# Fitting a minibinder to a Sporocytophaga SCP domain

Lysines, histidines and exposed loop backbone all need polar partners to make up for the water a binder displaces, while tyrosine, methionine and isoleucine side chains offer nonpolar surface to cover. This site on an SCP domain-containing protein from Sporocytophaga mixes both kinds of chemistry, and a 68-residue helical minibinder has to accommodate them together. Every structure and every effect on binding described here is computed rather than measured.

Target sequence: MAMANTAKDIGYLSQVEKDVFLSLNLARLYPAKFADLEVEHYTPPAKYGDYLKNSPYVKSLLKELRKMEPLSPVFADEEMYKEALCLVKEQAKSGKMGHERKRCQLTYKGECCSYGMDTGRDIVMQLLIDEKIKSLGHRKICLGNLTKLGTAIGSHPKTGTCAVLDFH

Starting binder: MTREELREKEELLREARAELLAMAQEGPSSDEEEEEYFHLKIAVHLLEAEIAAARRANGLSDDRLRGR

The two are predicted to dock like this:
Amino acid sequence: MAMANTAKDIGYLSQVEKDVFLSLNLARLYPAKFADLEVEHYTPPAKYGDYLKNSPYVKSLLKELRKMEPLSPVFADEEMYKEALCLVKEQAKSGKMGHERKRCQLTYKGECCSYGMDTGRDIVMQLLIDEKIKSLGHRKICLGNLTKLGTAIGSHPKTGTCAVLDFH
Amino acid sequence: MTREELREKEELLREARAELLAMAQEGPSSDEEEEEYFHLKIAVHLLEAEIAAARRANGLSDDRLRGR
């Protein structure tokens, strides 16, 4: 538990941004336990209805987490935060989605964008479940070997909330 | 939601629908484009729900003013 909360004292992060680190690190450090305690009975926000009902993506996540070895936690990286924040601010104005930037630098090694989720837990669950994304690209980055992370969260005119996770 | 905020959301919905149609016509050709296409469908759904709720709320407000 204490090993998972790596961003607790990072002054430039909001509490929701810190909670992303905590939730992701629980999955990384304690994957089988995270599967049993967080994923198995996860209820998405009501506005999404029952979009995860009988989801093969939830089932594949449970299987993966129960079989994998623990990973190193991710740690806050301020440069990755600045890159993520830049995209969040750009999309807050444009309402666009995706990874394209007009004015922001791109030095991250992996990037995940979450939309419409308002808590650190729900953001991480969206990315790990990766519903309907056949490549599982977000899941692979989140459970991969990159351990420096910047997380920025802001408003989004089309989805309410955008969270950008830049890994290095 | 104010009437101006509602009009802004309606314009965002119109924009999102046009973008979704364009991507459907071209066909997403990469994992990143499939990801964007999926989230765009979600955005349209969320905007539609938000606008419908706001119209009901504004309609009740308008009905009350007209009833005076």
């Amino acid at each position: 538990m204490a090993m998972a909360n790596t961003a607790k004292d990072i002054g430039y992060l909001s509490q929701v941004e810190k909670d992303v680190f905590l939730s992701l690190n629980l999955a990384r450090l304690y994957p089988a336990k995270f599967a049993d305690l967080e994923v198995e009975h996860y209820t998405p926000p009501a506005k999404y209805g029952d979009y995860l009902k009988n989801s093969p993506y939830v089932k594949s996540l449970l299987k993966e987490l129960r079989k994998m070895e623990p990973l190193s936690p991710v740690f806050a990286d301020e440069e990755m935060y600045k890159e993520a924040l830049c995209l969040v601010k750009e999309q807050a104005k444009s309402g666009k989605m995706g990874h394209e930037r007009k004015r922001c630098q791109l030095t991250y090694k992996g990037e995940c964008c979450s939309y419409g989720m308002d808590t650190g837990r729900d953001i991480v669950m969206q990315l790990l479940i990766d519903e309907k994304i056949k490549s599982l690209g977000h899941r692979k980055i989140c459970l991969g070997n990159l351990t420096k992370l910047g997380t920025a969260i802001g408003s989004h005119p089309k989805t309410g909330t955008c969270a950008v996770l830049d890994f290095h | 939601m104010t009437r101006e905020e509602l009009r802004e959301k309606e314009e965002l919905l119109r924009e999102a629908r046009a973008e979704l149609l364009a991507m459907a016509q071209e066909g997403p050709s990469s994992d990143e484009e499939e990801e964007e296409y999926f989230h765009l469908k979600i955005a349209v759904h969320l905007l539609e729900a938000e606008i419908a709720a706001a119209r009901r709320a504004n309609g009740l407000s308008d009905d009350r003013l007209r009833g005076r």

In the starting model, binder helix 1 lies along the target's P157 and K158, while helix 2 extends from the target's S135 past M97 and Y115 to K47. All swaps are in the binder. Each variant is built on and compared with the current lead, initially the starting binder.

## 1. E15K/A16Y/E35Q

E15K/A16Y/E35Q is predicted to impair binding. The variant cannot be placed reliably, so only the old contacts offer clues. Binder E15 forms a salt bridge with target K158, which a lysine would repel, and tyrosine adds bulk where A16 just grazes that same residue. On helix 2, E35 hydrogen-bonds to target H138, and glutamine removes its charge. Any of these could contribute.

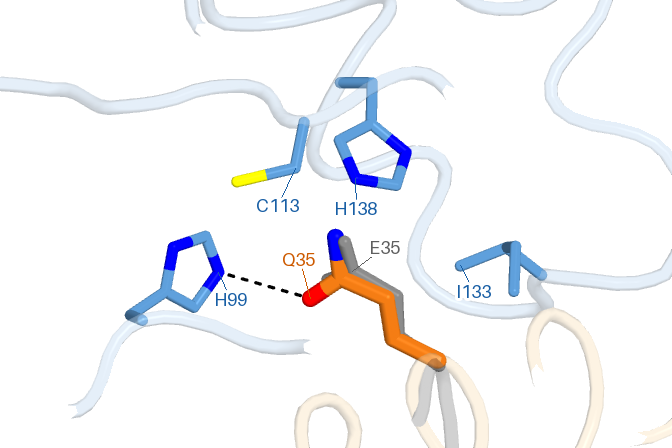
E35Q with target H99, C113, I133 and H138; in close-ups the old side chain is gray, the new one orange and the target's residues blue. These views use one predicted model apiece and draw its polar contacts as dashes; the description keeps to bonds found in a majority of the models.

## 2. A16D/L46F

With A16D/L46F, predicted affinity falls. In the lead, A16 sits at the edge of target K158 and L46 rests against target K47 and T159. An acid near a lysine and a larger hydrophobe both seem chemically reasonable, but no dependable pose emerges, and the contacts leave the loss unexplained.

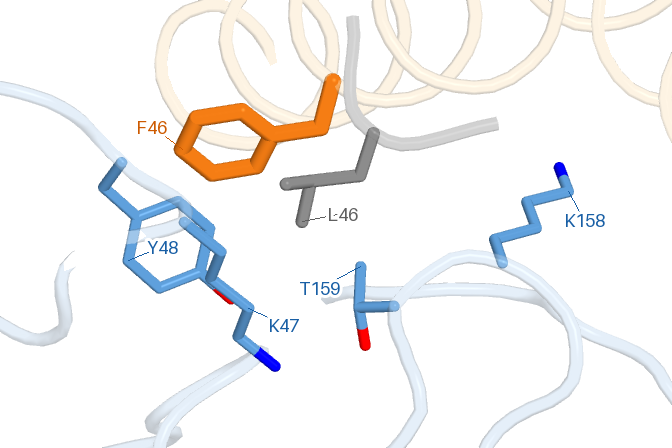
L46F with target K47, Y48, K158 and T159.

## 3. H45W

H45W is predicted to destabilize the complex. Binder H45, on helix 2, makes only glancing contact with target K47, and the tryptophan variant has no well-defined placement. The larger, less polar ring may fit this edge of the site poorly.

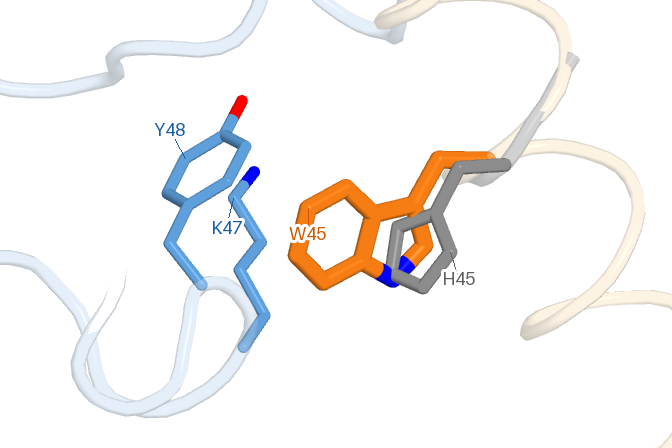
H45W with target K47 and Y48.

## 4. H39F/I42L/L47Q

H39F/I42L/L47Q gives a predicted loss. These helix 2 residues lie against target Y115, Y48 and K158, respectively. The swaps remove polarity at 39, move a side-chain branch at 42 and add polarity at 47. The resulting pose is too uncertain to show which matters, and the starting binder remains the lead.

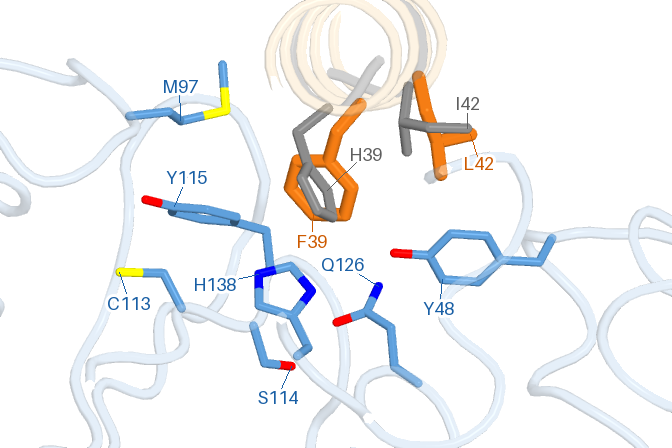
H39F and I42L, laid onto the earlier design's pose, with target Y48, M97, C113, S114, Y115, Q126 and H138.

## 5. F38M/H39N/L46F

Predicted affinity increases with F38M/H39N/L46F, and this variant becomes the current lead. M38 keeps the old phenylalanine's contact with target K132 and I133 but leaves E131. N39 still meets target Y115 and now touches M97, which binder L40 and A43 release. F46 retains target T159 and exchanges K47 for K158 and G160.

Nearby, binder D31 gains a hydrogen bond to target S135, and E34 one to the K134 backbone. Smaller side chains at 38 and 39 may let helix 2 settle against this loop while the ring at 46 covers more surface. No single swap can take the credit, and L46F also appears in variant 2 with the opposite result.

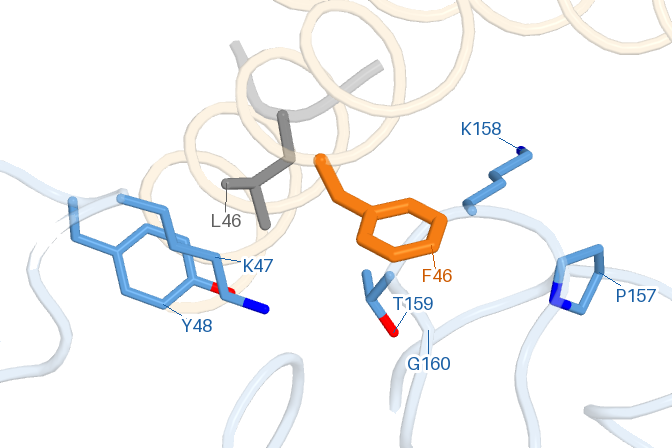
L46F with target K47, Y48, P157, K158, T159 and G160.

## 6. E8R

E8R is predicted to improve binding and is carried forward. Neither glutamate nor arginine makes a persistent target contact from this helix 1 position, and the only change elsewhere is that binder D31 stops packing against target S135. The contacts do not account for the gain.

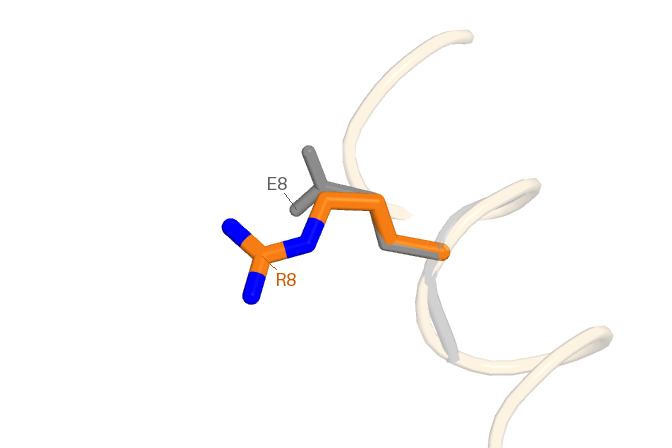
E8R, with no target residue close enough to be drawn.

## 7. N39F/F46L

N39F/F46L is predicted to destabilize the complex. F39 keeps target Y115 and reaches Q126 and H138, but gives up M97. L46 stays on target T159 while shifting from K158 and G160 to K47 and Y48. Binder E15 and E19 form salt bridges with target K158 and E32 touches H99, yet I42 loses Y115 and T159. The new charge pairs apparently do not compensate for the rearranged packing in the middle of helix 2.

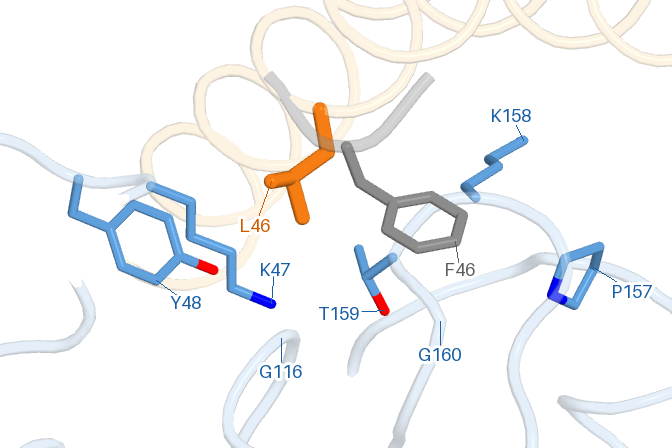
F46L with target K47, Y48, G116, P157, K158, T159 and G160.

## 8. E35V

Predicted affinity falls sharply with E35V, and no reliable pose remains. In the current lead, binder E35 hydrogen-bonds to target H99 and H138. Valine is too short to span that distance, cannot accept hydrogen bonds from its side chain and is less favorable in a helix. This lone swap suggests that the histidines need a polar partner with reach.

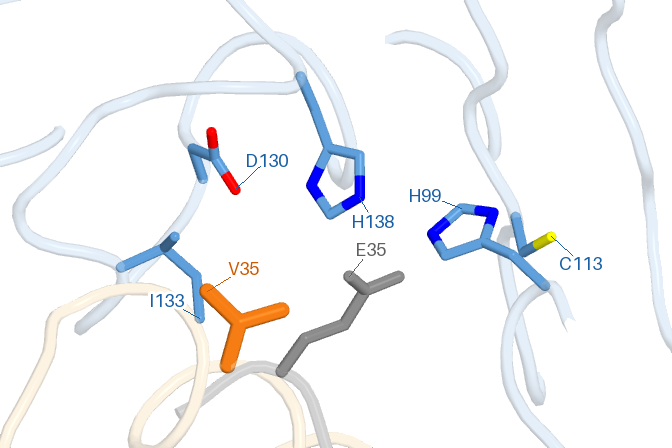
E35V, laid onto the earlier design's pose, with target H99, C113, D130, I133 and H138.

## 9. L12F/E15D

L12F/E15D brings a predicted gain, making it the current lead. F12 lies against target K158 as leucine did, perhaps offering a broader face to the lysine's hydrocarbon stem. Position 15 has no lasting target contact before or after.

Binder R8 now hydrogen-bonds to the target's K93 backbone, and D31 adds contact with I133 and a hydrogen bond to the K134 backbone. Meanwhile, binder E34 lets go of target K134, and E35 loses its bond to H99. The benefit may come from this small overall adjustment.

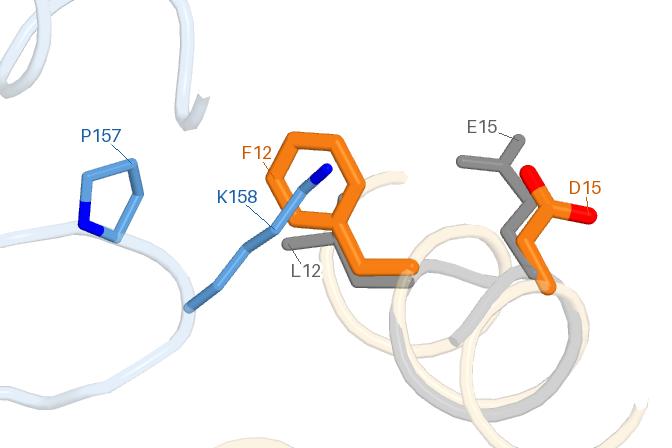
L12F and E15D with target P157 and K158.

## 10. D31P/E50V

D31P/E50V is predicted to impair binding severely. Binder D31, near the start of helix 2, hydrogen-bonds to the backbone of target K134 and S135 and to the S135 side chain, while E50 only brushes target P157. Neither replacement keeps a stable contact. The binder shifts, separating its R8 from target K93 and its L47 from K158. Proline cannot reproduce the aspartate's bonds, but the loss could also stem from valine or from the combination.

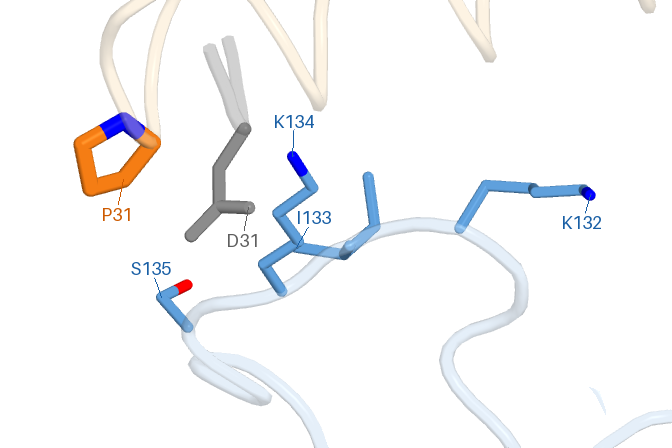
D31P with target K132, I133, K134 and S135.

## 11. N39F/F46L

Applied to the lead that now includes L12F/E15D, N39F/F46L produces a large predicted loss. It replaces N39, which touches target M97, and F46, which covers target K158, T159 and G160. This time the binder has no trustworthy placement. The direction agrees with variant 7, though the two swaps remain inseparable.

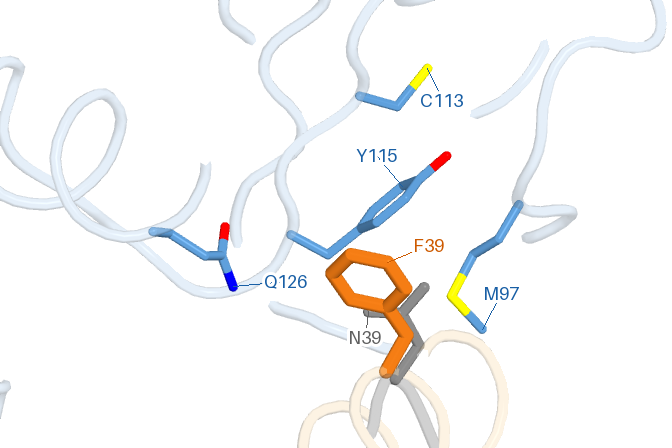
N39F, laid onto the earlier design's pose, with target M97, C113, Y115 and Q126.

## 12. N39D

Predicted affinity decreases with N39D. The binder adopts a different pose, in which D39 has no consistent contact to replace that of N39 with target M97. Aspartate is nearly the same shape as asparagine, so the likely cause is its charge, which is costly to shield from water beside a methionine, or the loss of the amide's hydrogen-bond donor.

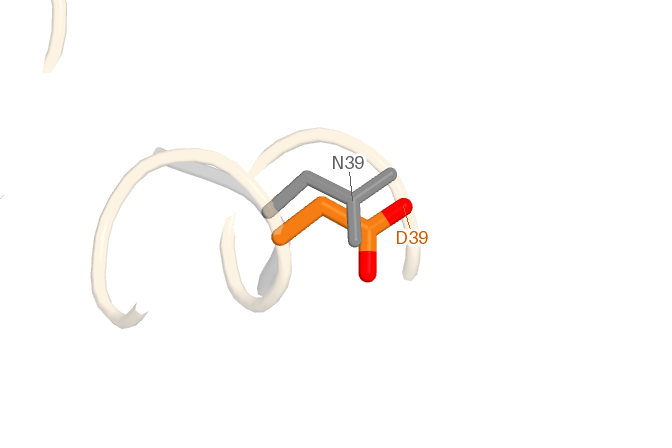
N39D, with the old binder laid onto the new pose and no target residue close enough to be drawn.

## 13. F12Y/N39H/F46L

F12Y/N39H/F46L is predicted to destabilize the complex greatly. The binder docks differently, and none of the new residues holds on to the target. F12's contact with target K158 disappears, as do N39's with M97 and F46's with K158 through G160. Histidine and leucine are the starting residues at 39 and 46, so this reversal is consistent with at least one of those positions contributing to variant 5, although F12Y clouds the comparison.

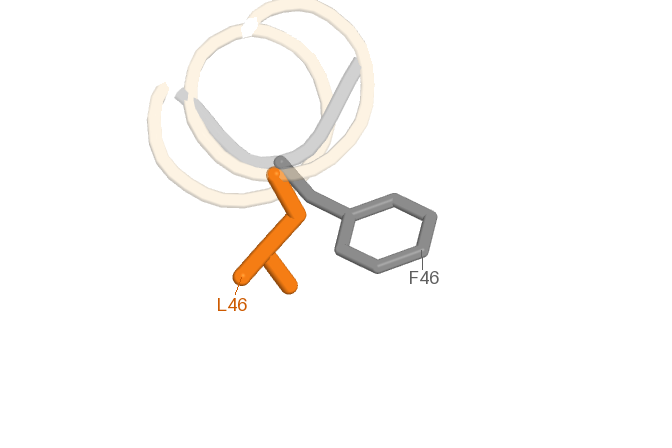
F46L, with the old binder laid onto the new pose and no target residue close enough to be drawn.

## 14. D31L/E35D/I42L

With D31L/E35D/I42L, predicted affinity drops steeply. The pose changes and all three positions disengage. Leucine cannot supply D31's side-chain bonds to the target loop at K134 and S135. Aspartate keeps E35's charge but may fall short of target H138, and L42 reshapes a side chain that sat among target Y48, Y115 and T159. Their individual shares are unknown.

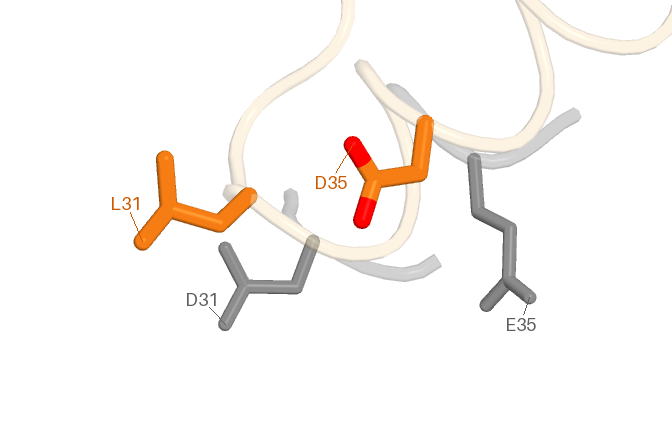
D31L and E35D, with the old binder laid onto the new pose and no target residue close enough to be drawn.

## 15. F12Y/L20Y/D31P

F12Y/L20Y/D31P leaves predicted affinity essentially unchanged, and the current lead stays. Y12 meets target K158 as F12 does, while position 20 remains out of contact. P31 gives up the aspartate's hydrogen bonds but rests against target S135, and binder R8 loses its bond to target K93.

Binder E34 now touches target I133 and K134 and bonds to the K134 backbone, possibly standing in for D31. Proline is often tolerated at the start of a helix, and its presence here suggests that it does not by itself explain variant 10.

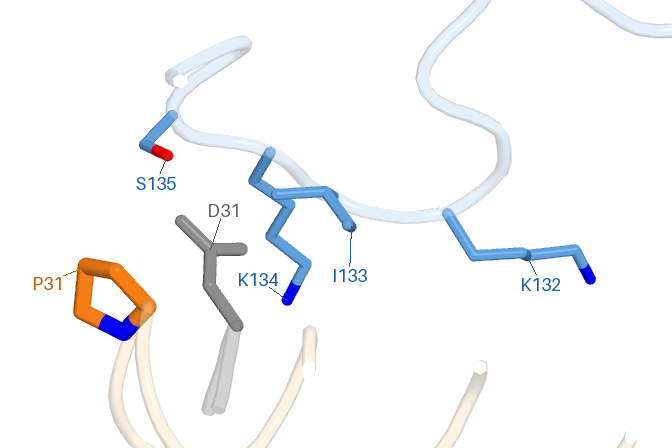
D31P with target K132, I133, K134 and S135.

## 16. R8Q/A43E

A large predicted loss follows R8Q/A43E. In the lead, R8 hydrogen-bonds to the target's K93 backbone and A43 sits against target K158. The variant binds in another modelled pose, with neither new residue engaged. Glutamine has less reach than arginine, and glutamate may be too bulky for the alanine's space despite the nearby positive charge. Either could be responsible.

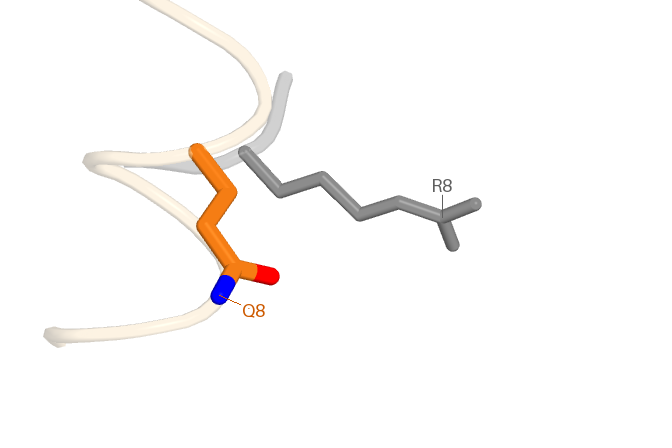
R8Q, with the old binder laid onto the new pose and no target residue close enough to be drawn.

## 17. A16D/D31P/A49Q

A16D/D31P/A49Q is predicted to stabilize the complex and becomes the current lead. Both alanines lacked persistent contacts, whereas D16 forms a salt bridge with target K158 and Q49 hydrogen-bonds to the target's K47 backbone. As in variant 15, P31 rests on target S135 while binder E34 takes over the K134 backbone.

Binder F12 also gains target P157, although I42 loses T159 and F46 loses K158 and G160. The new polar links plausibly outweigh these losses, but none is tested alone. A16D's presence in variant 2 shows that it does not guarantee a predicted gain.

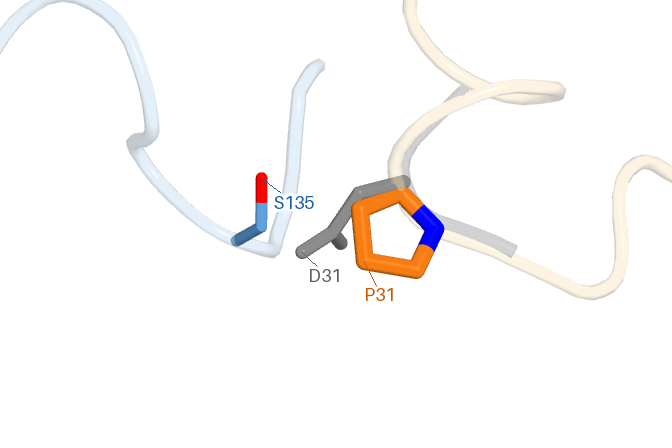
D31P with target S135, the old binder laid onto the new pose.

## What this target wants from a binder

Variant 17 is the best design overall, with a confidently modelled interface and a large predicted gain over the start. It carries E8R/L12F/E15D/A16D/D31P/F38M/H39N/L46F/A49Q.

Final binder: MTREELRRKEEFLRDDRAELLAMAQEGPSSPEEEEEYMNLKIAVHFLEQEIAAARRANGLSDDRLRGR

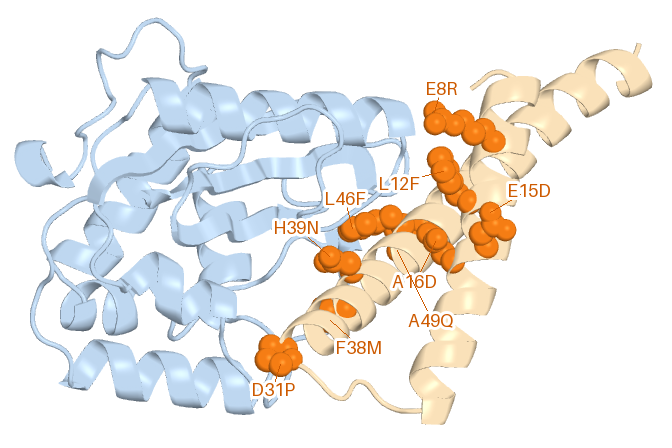
The final complex, with the target pale blue, the binder pale orange and side chains that differ from the start as orange spheres.

On helix 2, the predictions favor glutamate at 35 for target H99 and H138, and a small neutral amide at 39 beside target M97 and Y115. Nonpolar side chains surround them: M38 against target I133, I42 against Y48, A43 against M97 and K158, and F46 across K47, Y48, G116 and T159. These packing preferences are less certain because they come from combined swaps.

Around target K158, the favored design provides an aromatic ring at 12, an acid at 16 and leucine at 47. At the edges, it bonds to exposed target backbone: R8 to K93, K9 to P157, E34 to K134 and S135, and H45 and Q49 to K47. Position 31 can be aspartate, or proline in models where E34 holds the neighboring loop.

The predictions argue most directly against valine at 35, aspartate at 39 and tryptophan at 45. They also disfavor every tested combination that shortens or neutralizes E35, puts an aromatic ring at 39 together with leucine at 46, or changes I42 to leucine, as well as the pairs R8Q/A43E and D31P/E50V.